# An antibody Fv against bacterial thioredoxin

The target is a bacterial thioredoxin, with this sequence: MNKSFEDLIRESEQPVLVDFWAEWCGACRMMYPVIRQIAATYKGRLITIKINVDRKPVIATQYQIAGIPTVMLFHRGKVMMRLSGVRSFDALRRELEKHLPLSSV

The starting Fv, its heavy (H:) and light (L:) chains each numbered sequentially: VH: QVQLVQSGAEVKKPGASVKLSCKASGYTSTSGLMHWVRQAPGQSLEWLGWITPDYDKRQYSQKFQDRVTITRDTSARTSYMELSSLRSGDTAVYFCARSVPDEPTSSASYWGKGTLVTVSS VL: DIQMTQSPDSLAVSLGERATINCKSSQSLSLGDTKLNILAWYQQKPGQPPKVLIYWGSNRASGVPDRFSASGSGTDFTLTISSLQAADVAVYYCHQDLNYPVTFGQGTKVEIK

Co-folded model of the target and the binder:
């Protein structure tokens, strides 16, 4: 059921940042520009995707998503970071830098 | 260029039901919410509920939950709102309004022109 | 439910003068450590649907003239029209969609004096 998601987070050479959201979530709309800015800043170092918890409820249950927005960082099948609630670009970037692999370029 | 085209005015007797439509055209995604909101003459706006455009999720205002049904036809890009057991206090203009998730704005960025429903004996 | 209360109910202002509309919510509309509030302002002209002017407390929607501005945080918010034009005659509503049900203020009618 969620095989393509599990394949992505297991097989990706780059870390994968996942934004868990839903249409009814007013606070989630505020994360849209933050996630866009993160994606632009970390192009080539990070994959960003969004998971709608209503469209993919099995994934949301598997990772125990109790509230949204929730942001998770995956690398090679492991959960590296989980943050609940809205974060500014600077706050999210600071947390990401704690977990991202050092770049050789 | 989202446009919301609503069905025409209705005149109803107390106790009847009305079913209104709202068709989205122009650039639209399959995500976002369609809201239904009404405005009685000279009064403020009153939220009735929302429906997702392409999967099965909806929420109704507690005030209306026993009388309102919001449905959709995804292939026609159309939402419907049915209000039953009409009474004179239901006389209002009924609007559909939609968010677009890719736009960082309010949940009701695009509005239809409204449909007048008149309930009179 | 979050109640939204506007003042005044109506306002008559001379052309070119400043119009000020206040809105108070029964609960804070602020989000966490952000400086943003889940509050919008709408303009409605006779026979027309509402049009969004301001979102997230202070951001002007696309195409909205810069004579419209908004401020406030938490529970107290203000919409300002710095130099009233004839086209600004309308009813103005504040609106929150932080919690359901979505709620609107009772409206403020702005007229030319």
């Amino acid at each position: 059921m969620n095989k393509s998601f599990e394949d992505l987070i297991r097989e990706s050479e780059q870390p994968v940042l996942v934004d868990f959201w839903a249409e009814w979530c007013g606070a989630c709309r505020m994360m849209y520009p933050v996630i866009r800015q993160i994606a632009a800043t970390y192009k080539g170092r990070l994959i960003t995707i969004k998971i709608n918890v209503d469209r993919k409820p099995v994934i949301a249950t598997q990772y125990q998503i109790a509230g949204i927005p929730t942001v998770m960082l995956f690398h090679r099948g492991k959960v590296m970071m989980r943050l609940s609630g809205v974060r500014s670009f600077d706050a999210l970037r600071r947390e990401l830098e704690k977990h991202l692999p050092l770049s050789s370029v | 260029q989202v446009q919301l085209v609503q069905s025409g005015a209705e005149v109803k007797k107390p106790g009847a039901s009305v079913k209104l439509s709202c068709k989205a055209s122009g650039y639209t995604s399959t995500s976002g919410l369609m809201h239904w909101v009404r405005q009685a003459p000279g009064q403020s706006l009153e939220w009735l509920g929302w429906i997702t455009p392409d999967y099965d999720k909806r929420q109704y205002s507690q005030k209306f939950q026993d009388r309102v049904t919001i449905t959709r036809d995804t292939s026609a890009r159309t939402s419907y709102m049915e209000l039953s057991s009409l009474r004179s206090g239901d006389t209002a203009v009924y609007f559909c309004a939609r968010s677009v998730p890719d736009e960082p704005t309010s949940s009701a960025s695009y509005w239809g022109k409204g449909t007048l429903v008149t309930v009179s004996s | 439910d979050i109640q939204m209360t506007q003042s005044p109910d109506s306002l008559a202002v001379s052309l070119g003068e400043r119009a000020t509309i206040n809105c108070k919510s029964s609960q804070s509309l602020s989000l966490g450590d952000t400086k943003l509030n889940i509050l919008a302002w709408y303009q409605q002209k006779p026979g027309q649907p509402p049009k969004v002017l301001i979102y997230w407390g202070s951001n002007r929607a696309s195409g909205v003239p810069d004579r419209f501005s908004a401020s406030g945080s938490g529970t107290d918010f203000t919409l300002t029209i710095s130099s009233l034009q004839a086209a600004d005659v309308a009813v103005y509503y504040c609106h929150q969609d932080l919690n359901y049900p979505v709620t609107f203020g009772q409206g403020t009618k702005v007229e030319i004096k």

All structures and binding effects here are computational predictions, not measurements.

## The Glu23–Trp24 loop and the helix beyond it

Once H:L33D/H:D102E/H:T105R is adopted, the binder is predicted to hold the target far more loosely, with no reliable pose. In the parent sequence, H:Leu33 rests against the target's Glu23 and Trp24 (target residues carry no prefix), while H:Asp102 grazes Tyr32 and H:Thr105 grazes Arg29. The swaps put an acid beside Glu23 and an arginine beside Arg29, so charge repulsion is plausible at either site.

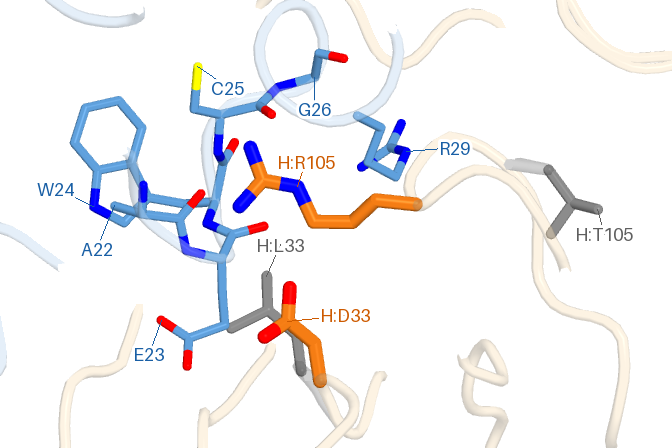
H:T105R and H:L33D laid onto the parent's pose near Glu23, Trp24 and Arg29, with old side chains gray, new ones orange and target residues blue. These views use one predicted model apiece and draw its polar contacts as dashes; the text goes by what most predictions agree on, which may be fewer bonds.

The thing to know about H:G32Y/L:D33Y/L:W56V is that it greatly weakens the predicted interaction, leaving no credible complex. H:Gly32 hardly reaches Glu23 and L:Asp33 has no steady partner, but L:Trp56 lies across Arg29, Met30 and Pro33. Valine probably cannot cover that stretch of helix, though either new tyrosine could also be responsible.

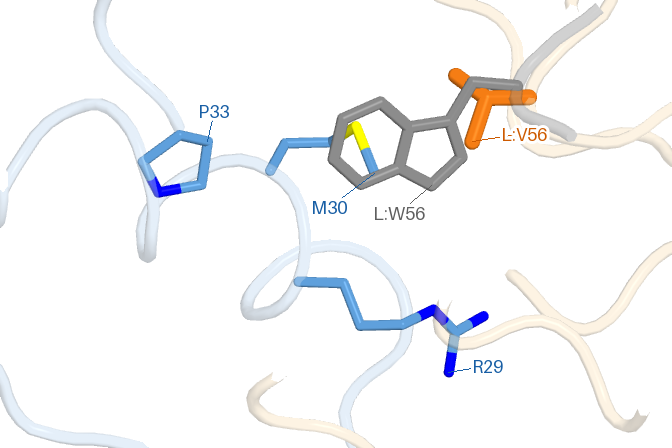
L:W56V with the target's Arg29, Met30 and Pro33.

H:Y55F/L:L36F/L:D97N renders the binder much less potent in the model, which finds no settled way to dock it. Phenylalanine lacks the hydroxyl that H:Tyr55 can offer Glu23, asparagine cannot keep L:Asp97's salt bridge to Arg29, and a rigid ring replaces L:Leu36 against Met30. Their separate costs are unknown.

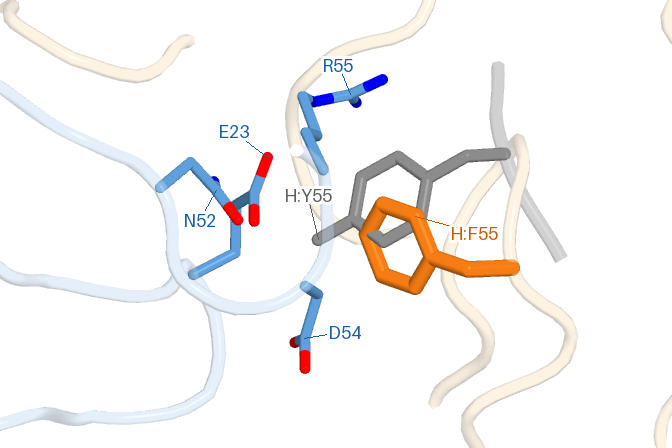
H:Y55F with the target's Glu23, Asp54 and Arg55.

With H:G32H/H:P101F/H:T105Q in place, the binder is expected to bind about as before. H:Pro101 packs only against Trp21, whereas phenylalanine also reaches Cys28, Arg29 and Tyr32, and H:Asp102 settles onto Tyr32. The histidine and glutamine stay peripheral. The contacts do not explain why the broader footprint brings no gain, and the swaps are not kept.

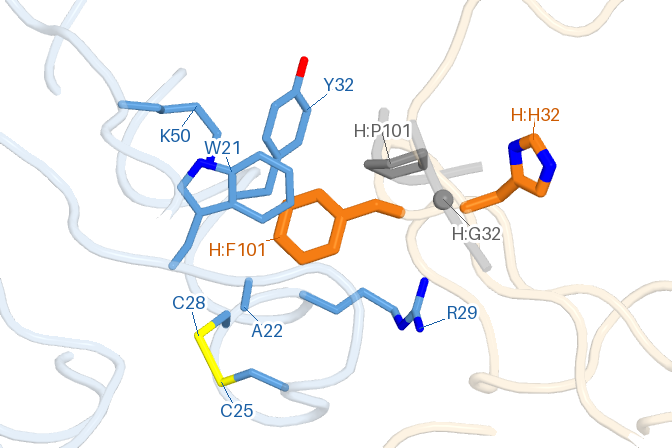
H:P101F and H:G32H with the target's Trp21, Cys28, Arg29 and Tyr32.

What H:L33F/L:L36Y does is sharply weaken the computed interaction, and the pose becomes uncertain. Both swaps replace a packed leucine with an aromatic ring, one against Glu23 and Trp24, the other against Met30. At least one site may lack room for a ring.

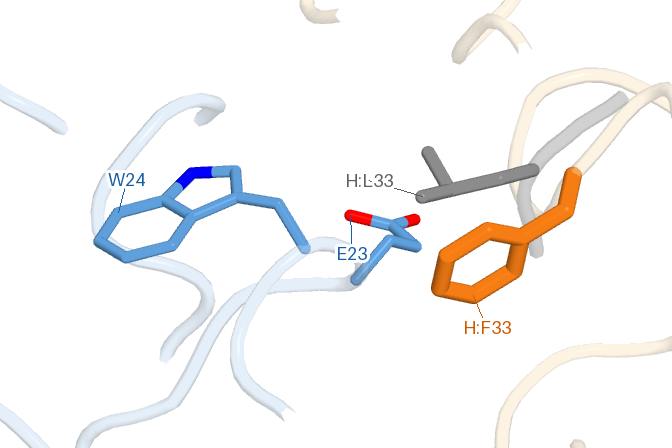
H:L33F with the target's Glu23 and Trp24.

## CDR-H2, CDR-L3 and the loops they face

H:Y55F/H:K57R/L:N37D makes the binder far less potent by prediction, with no dependable placement on the target. H:Lys57 packs against Asp54 and forms a salt bridge with it; arginine keeps the charge but changes its shape and reach. The mutant also removes the H:Tyr55 hydroxyl and adds an acid at the edge of Met30. No single cause stands out.

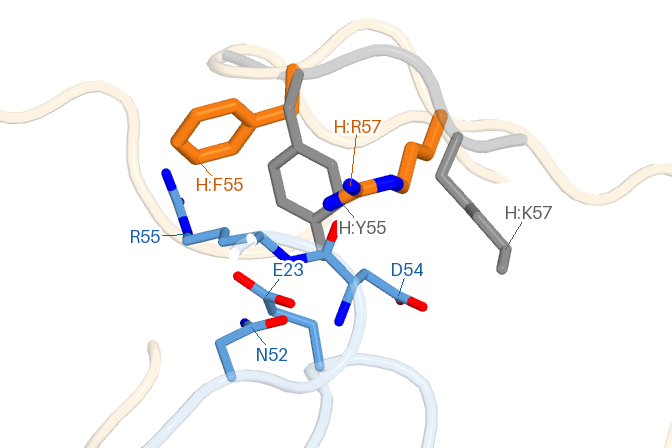
H:Y55F and H:K57R laid onto the parent's pose near Glu23, Asp54 and Arg55.

Once it carries H:D54Y/H:S107D/L:D97Y, the binder is modelled as binding far more loosely and has no convincing pose. Tyrosines replace the acids that pair with Arg55 (H:Asp54) and Arg29 (L:Asp97). An aspartate at H:107, where serine only skims Arg29, evidently does not compensate, though lost charge and added bulk cannot be told apart.

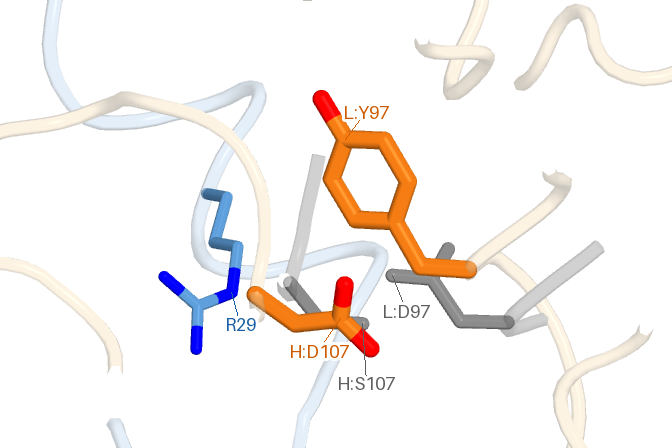
L:D97Y and H:S107D with the target's Arg29.

The point about H:Y55D/L:W56V is that it severely weakens predicted binding, again without a trustworthy complex. H:Tyr55 packs against Glu23, Asp54 and Arg55, and aspartate would give up that broad surface while bringing negative charge near the target's acids. Valine also removes the L:Trp56 ring from the helix, so both swaps are suspect.

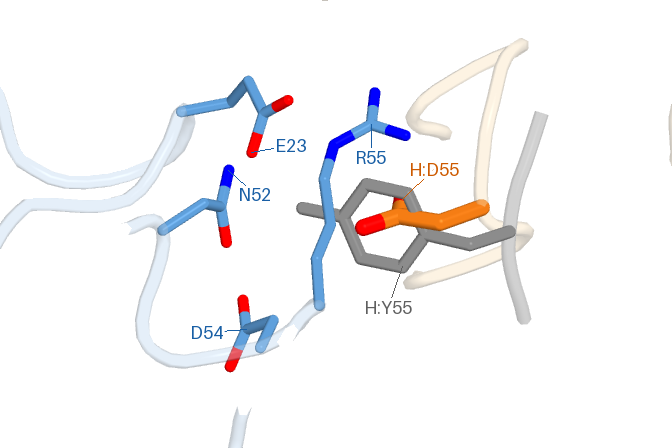
H:Y55D laid onto the parent's pose near Glu23, Asp54 and Arg55.

L:Y100W renders the binder less potent in the prediction. Tyrosine both packs against Trp24 and hydrogen-bonds to its backbone, while tryptophan only packs. H:Asp54 also ends up close to the like-charged Glu23. As a lone swap, this suggests that a well-placed hydroxyl is worth more here than a larger ring. The parent sequence is still the starting one.

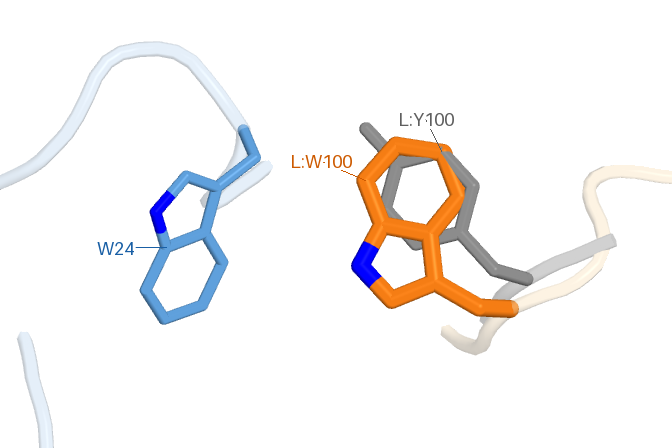
L:Y100W with the target's Trp24.

## CDR-H3 and its neighbouring loops

Once H:P101F/L:I38L is adopted, the binder is predicted to bind more tightly, and this mutant becomes the parent sequence. H:Phe101 extends from Trp21 to Glu23, Cys28, Arg29 and Tyr32, while L:Leu38 keeps isoleucine's contact with Met30 and adds Gly26. H:Asp102 now packs against Tyr32.

Arg29 also changes partners. It loses its salt bridge to L:Asp97 and gains hydrogen bonds to H:Ser99 and the backbones of H:Val100 and H:Phe101. Proline has no amide hydrogen and restricts the backbone, so replacing it may let the loop adjust. But H:P101F brought no gain in different company, so the credit belongs to the pair.

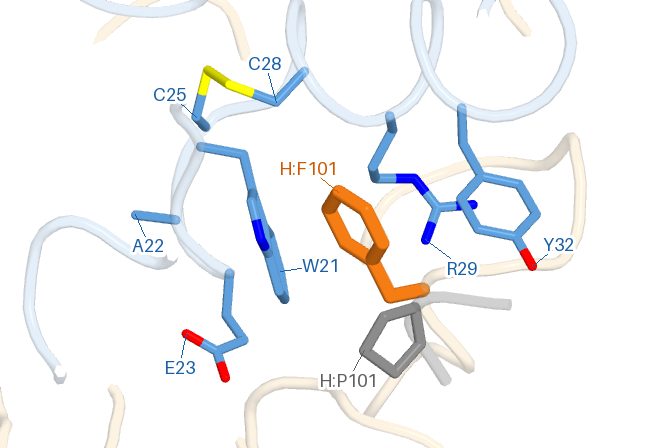
H:P101F with the target's Trp21, Glu23, Cys28, Arg29 and Tyr32.

The thing about H:K57Y/H:F101L/L:N37V is that it drastically weakens the modelled interaction, and no firm pose emerges. Tyrosine cannot supply H:Lys57's salt bridge to Asp54, and leucine probably spans less of the surface between Trp21 and Tyr32 than phenylalanine. L:Asn37 only brushes Met30, although a branched valine could affect its loop.

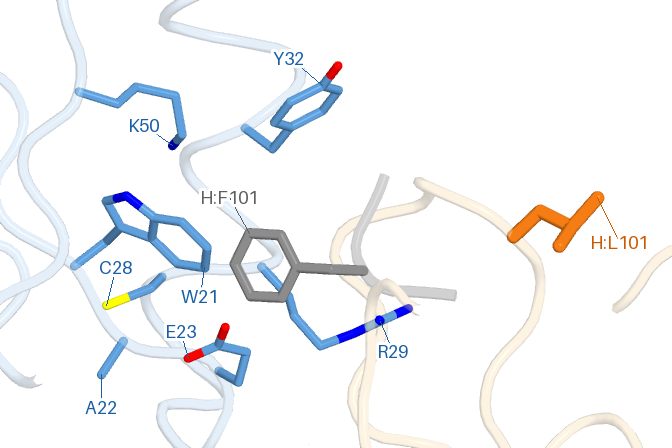
H:F101L laid onto the parent's pose near Trp21, Cys28, Arg29 and Tyr32.

H:D54A/H:Y55W/L:L36I leaves the binder far less potent as computed, with its position on the target unresolved. Alanine deletes the salt bridge to Arg55, tryptophan enlarges the ring next door, and isoleucine alters the branching against Met30. Both mutants that remove H:Asp54 fare badly, which hints that its charge matters without isolating it.

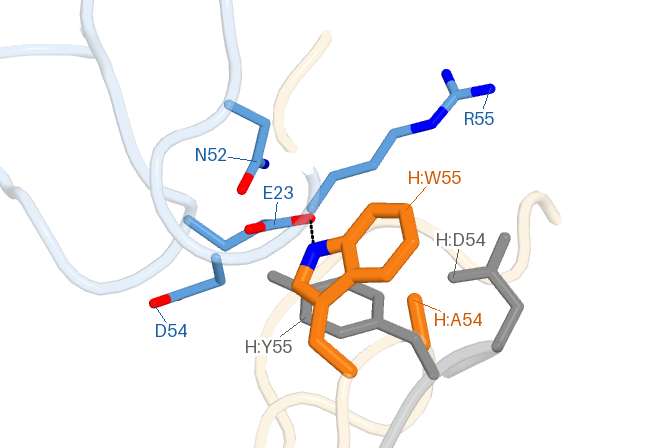
H:Y55W and H:D54A with the target's Glu23, Asp54 and Arg55.

With H:Y55F/H:D102I, the binder is expected to bind much as before, so the parent sequence stays. H:Phe55 keeps Asp54 and Arg55 but loses both its packing and its hydrogen bond with Glu23. H:Thr52 picks up packing on Glu23, and H:Asp54 sits near that like charge. Isoleucine touches Tyr32 as aspartate did. The H:Tyr55 hydroxyl thus looks dispensable in this setting, which cautions against blaming H:Y55F alone for the earlier losses.

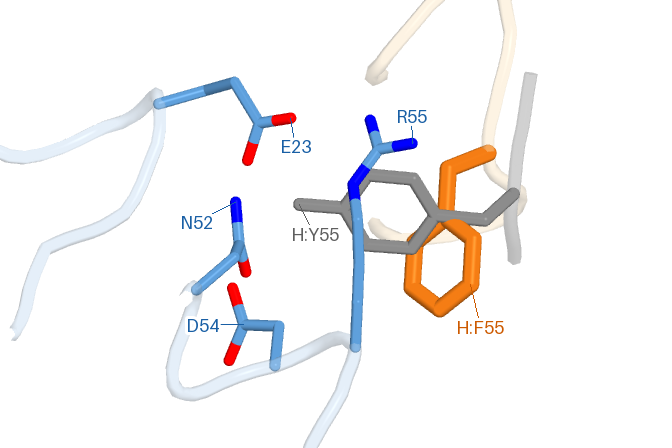
H:Y55F with the target's Glu23, Asp54 and Arg55.

## CDR-L1 along Met30 and Arg87

The thing to know about L:L36K is that it strengthens the predicted interaction, and it is carried forward. Lysine packs against Met30 as leucine did, presumably through its methylene groups, and L:Thr34 gains contact with Arg87. A flexible chain with a soluble tip may suit this spot, where phenylalanine, tyrosine and isoleucine appeared only in poorly faring combinations. No salt bridge to the lysine appears, and the contacts explain the gain only in part.

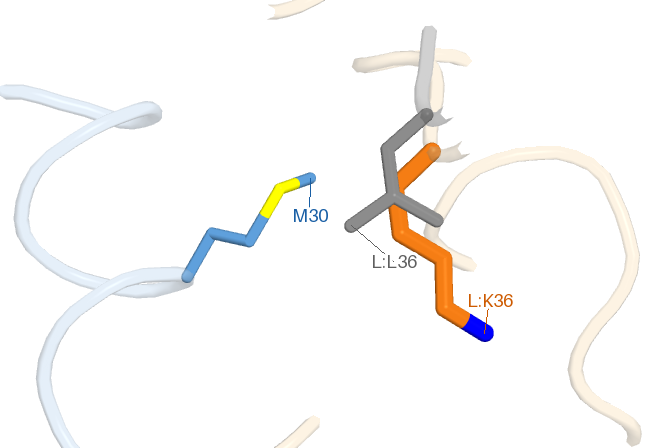
L:L36K with the target's Met30.

H:D102E/L:D33E/L:N37S renders the binder more potent in the model, and all three swaps enter the parent sequence. L:Asp33, which by now hydrogen-bonds to Ser88 and its backbone, gives way to a glutamate that packs against Arg87 and forms a salt bridge with it. H:Glu102 stays on Tyr32, and L:Ser37 remains marginal to Met30. Glutamate's longer reach to Arg87 is the likeliest explanation, though it is not tested alone.

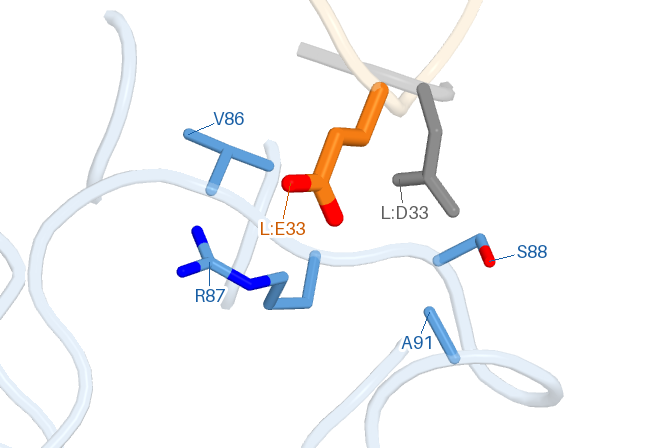
L:D33E with the target's Val86, Arg87 and Ser88.

## Around Arg29

Once L:L38E is introduced, the binder is predicted to bind more loosely. Glutamate keeps Gly26, hydrogen-bonds to the Ala27 backbone and forms a salt bridge with Arg29. However, it gives up Met30, and Arg29 loses its hydrogen bonds to H:Ser99 and the H:Phe101 backbone. The acid seems to compete with CDR-H3 for the arginine, and its new bonds do not repay the losses. Leucine stays.

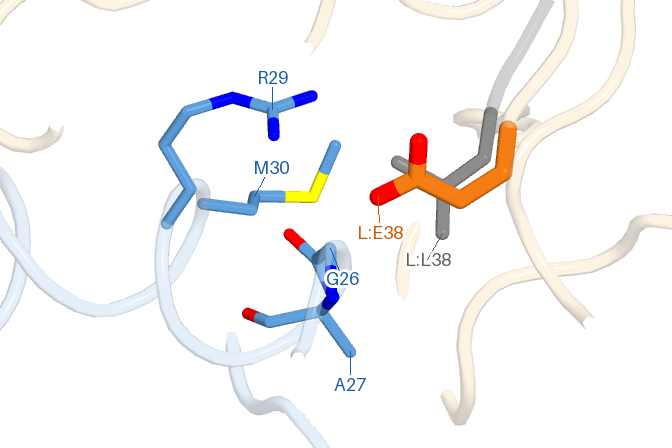
L:L38E with the target's Gly26, Ala27, Arg29 and Met30.

What matters about L:L38M/L:W56T is that it weakens the computed interaction. Methionine touches Gly26 but not Met30, and threonine keeps Met30 but loses tryptophan's packing on Arg29. That arginine returns to L:Asp97 and lets go of H:Ser99 and H:Val100, while H:Phe101 slips off Glu23. The leucine and tryptophan may together help hold Arg29 toward CDR-H3, and both are retained.

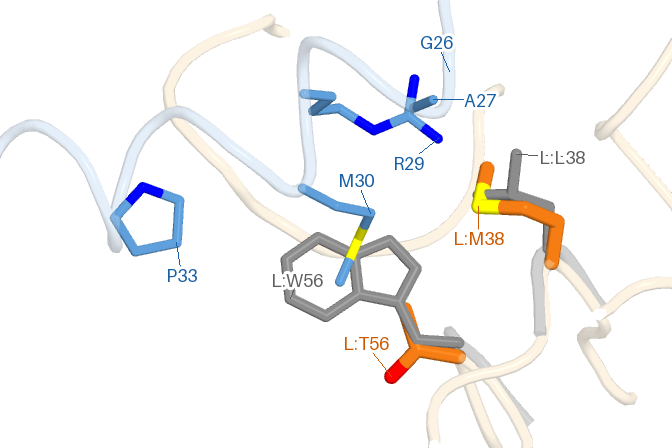
L:L38M and L:W56T with the target's Gly26, Arg29 and Met30.

H:F101W/H:E102L makes the binder less potent by prediction and is set aside. Tryptophan keeps Trp21, Glu23, Cys28 and Arg29 but loses Tyr32 and the backbone hydrogen bond to Arg29. H:Ser99 also releases Arg29, while H:Leu102 still packs against Tyr32. The larger ring may displace the loop, although the leucine could contribute.

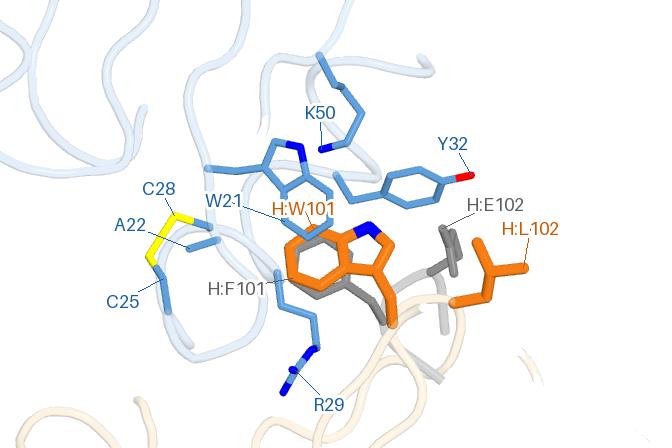
H:F101W and H:E102L with the target's Trp21, Cys28, Arg29 and Tyr32.

## The interface as a whole

The best design carries H:P101F/H:D102E/L:D33E/L:L36K/L:N37S/L:I38L. It is predicted to bind far better than the starting Fv, and its interface is modelled with confidence.

Its sequence is: VH: QVQLVQSGAEVKKPGASVKLSCKASGYTSTSGLMHWVRQAPGQSLEWLGWITPDYDKRQYSQKFQDRVTITRDTSARTSYMELSSLRSGDTAVYFCARSVFEEPTSSASYWGKGTLVTVSS VL: DIQMTQSPDSLAVSLGERATINCKSSQSLSLGETKKSLLAWYQQKPGQPPKVLIYWGSNRASGVPDRFSASGSGTDFTLTISSLQAADVAVYYCHQDLNYPVTFGQGTKVEIK

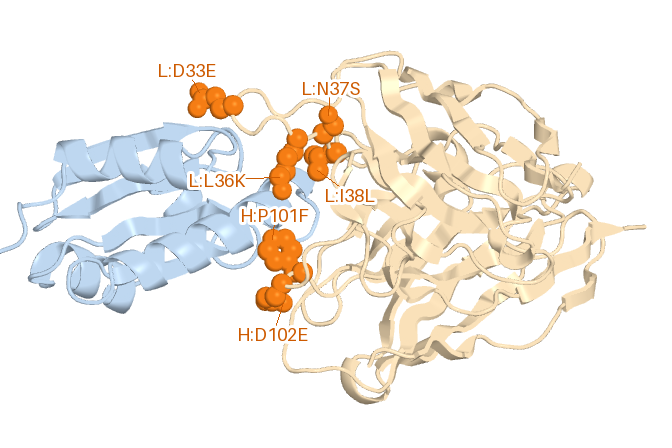
The whole final complex, with the target pale blue, the binder pale orange and side chains that differ from the start as orange spheres.

The predictions favor a binder that surrounds the target's stretch from Trp21 to Tyr32. At its centre they favor phenylalanine at H:101, with H:Ser99 and the CDR-H3 backbone hydrogen-bonding to Arg29. Leucine at L:38 covers Gly26 and Met30, and the broad ring of L:Trp56 covers Arg29 and Met30. Met30 is also met by aliphatic chains from L:Leu31 and L:Lys36. Trp24 is held by H:Leu33, H:Trp50 and L:Tyr100, whose hydrogen bond to the target backbone appears worth keeping.

On the flanks, the favored design matches charges: H:Asp54 with Arg55, H:Lys57 with Asp54, and L:Glu33 with Arg87. An aromatic ring at H:55 lies over Asp54 and Arg55, and either tyrosine or phenylalanine can serve. H:102 appears permissive, since acidic and aliphatic side chains both pack against Tyr32.

The clearest things to avoid are tryptophan at L:100 and an acid at L:38. With less certainty, since these swaps came in groups, the predictions disfavor shrinking L:Trp56, resizing H:Phe101, putting an acid or a ring at H:33 or a ring at L:36, and removing the CDR-H2 charges. Above all, they favor keeping Arg29 bonded to CDR-H3 over offering it a salt bridge from the light chain.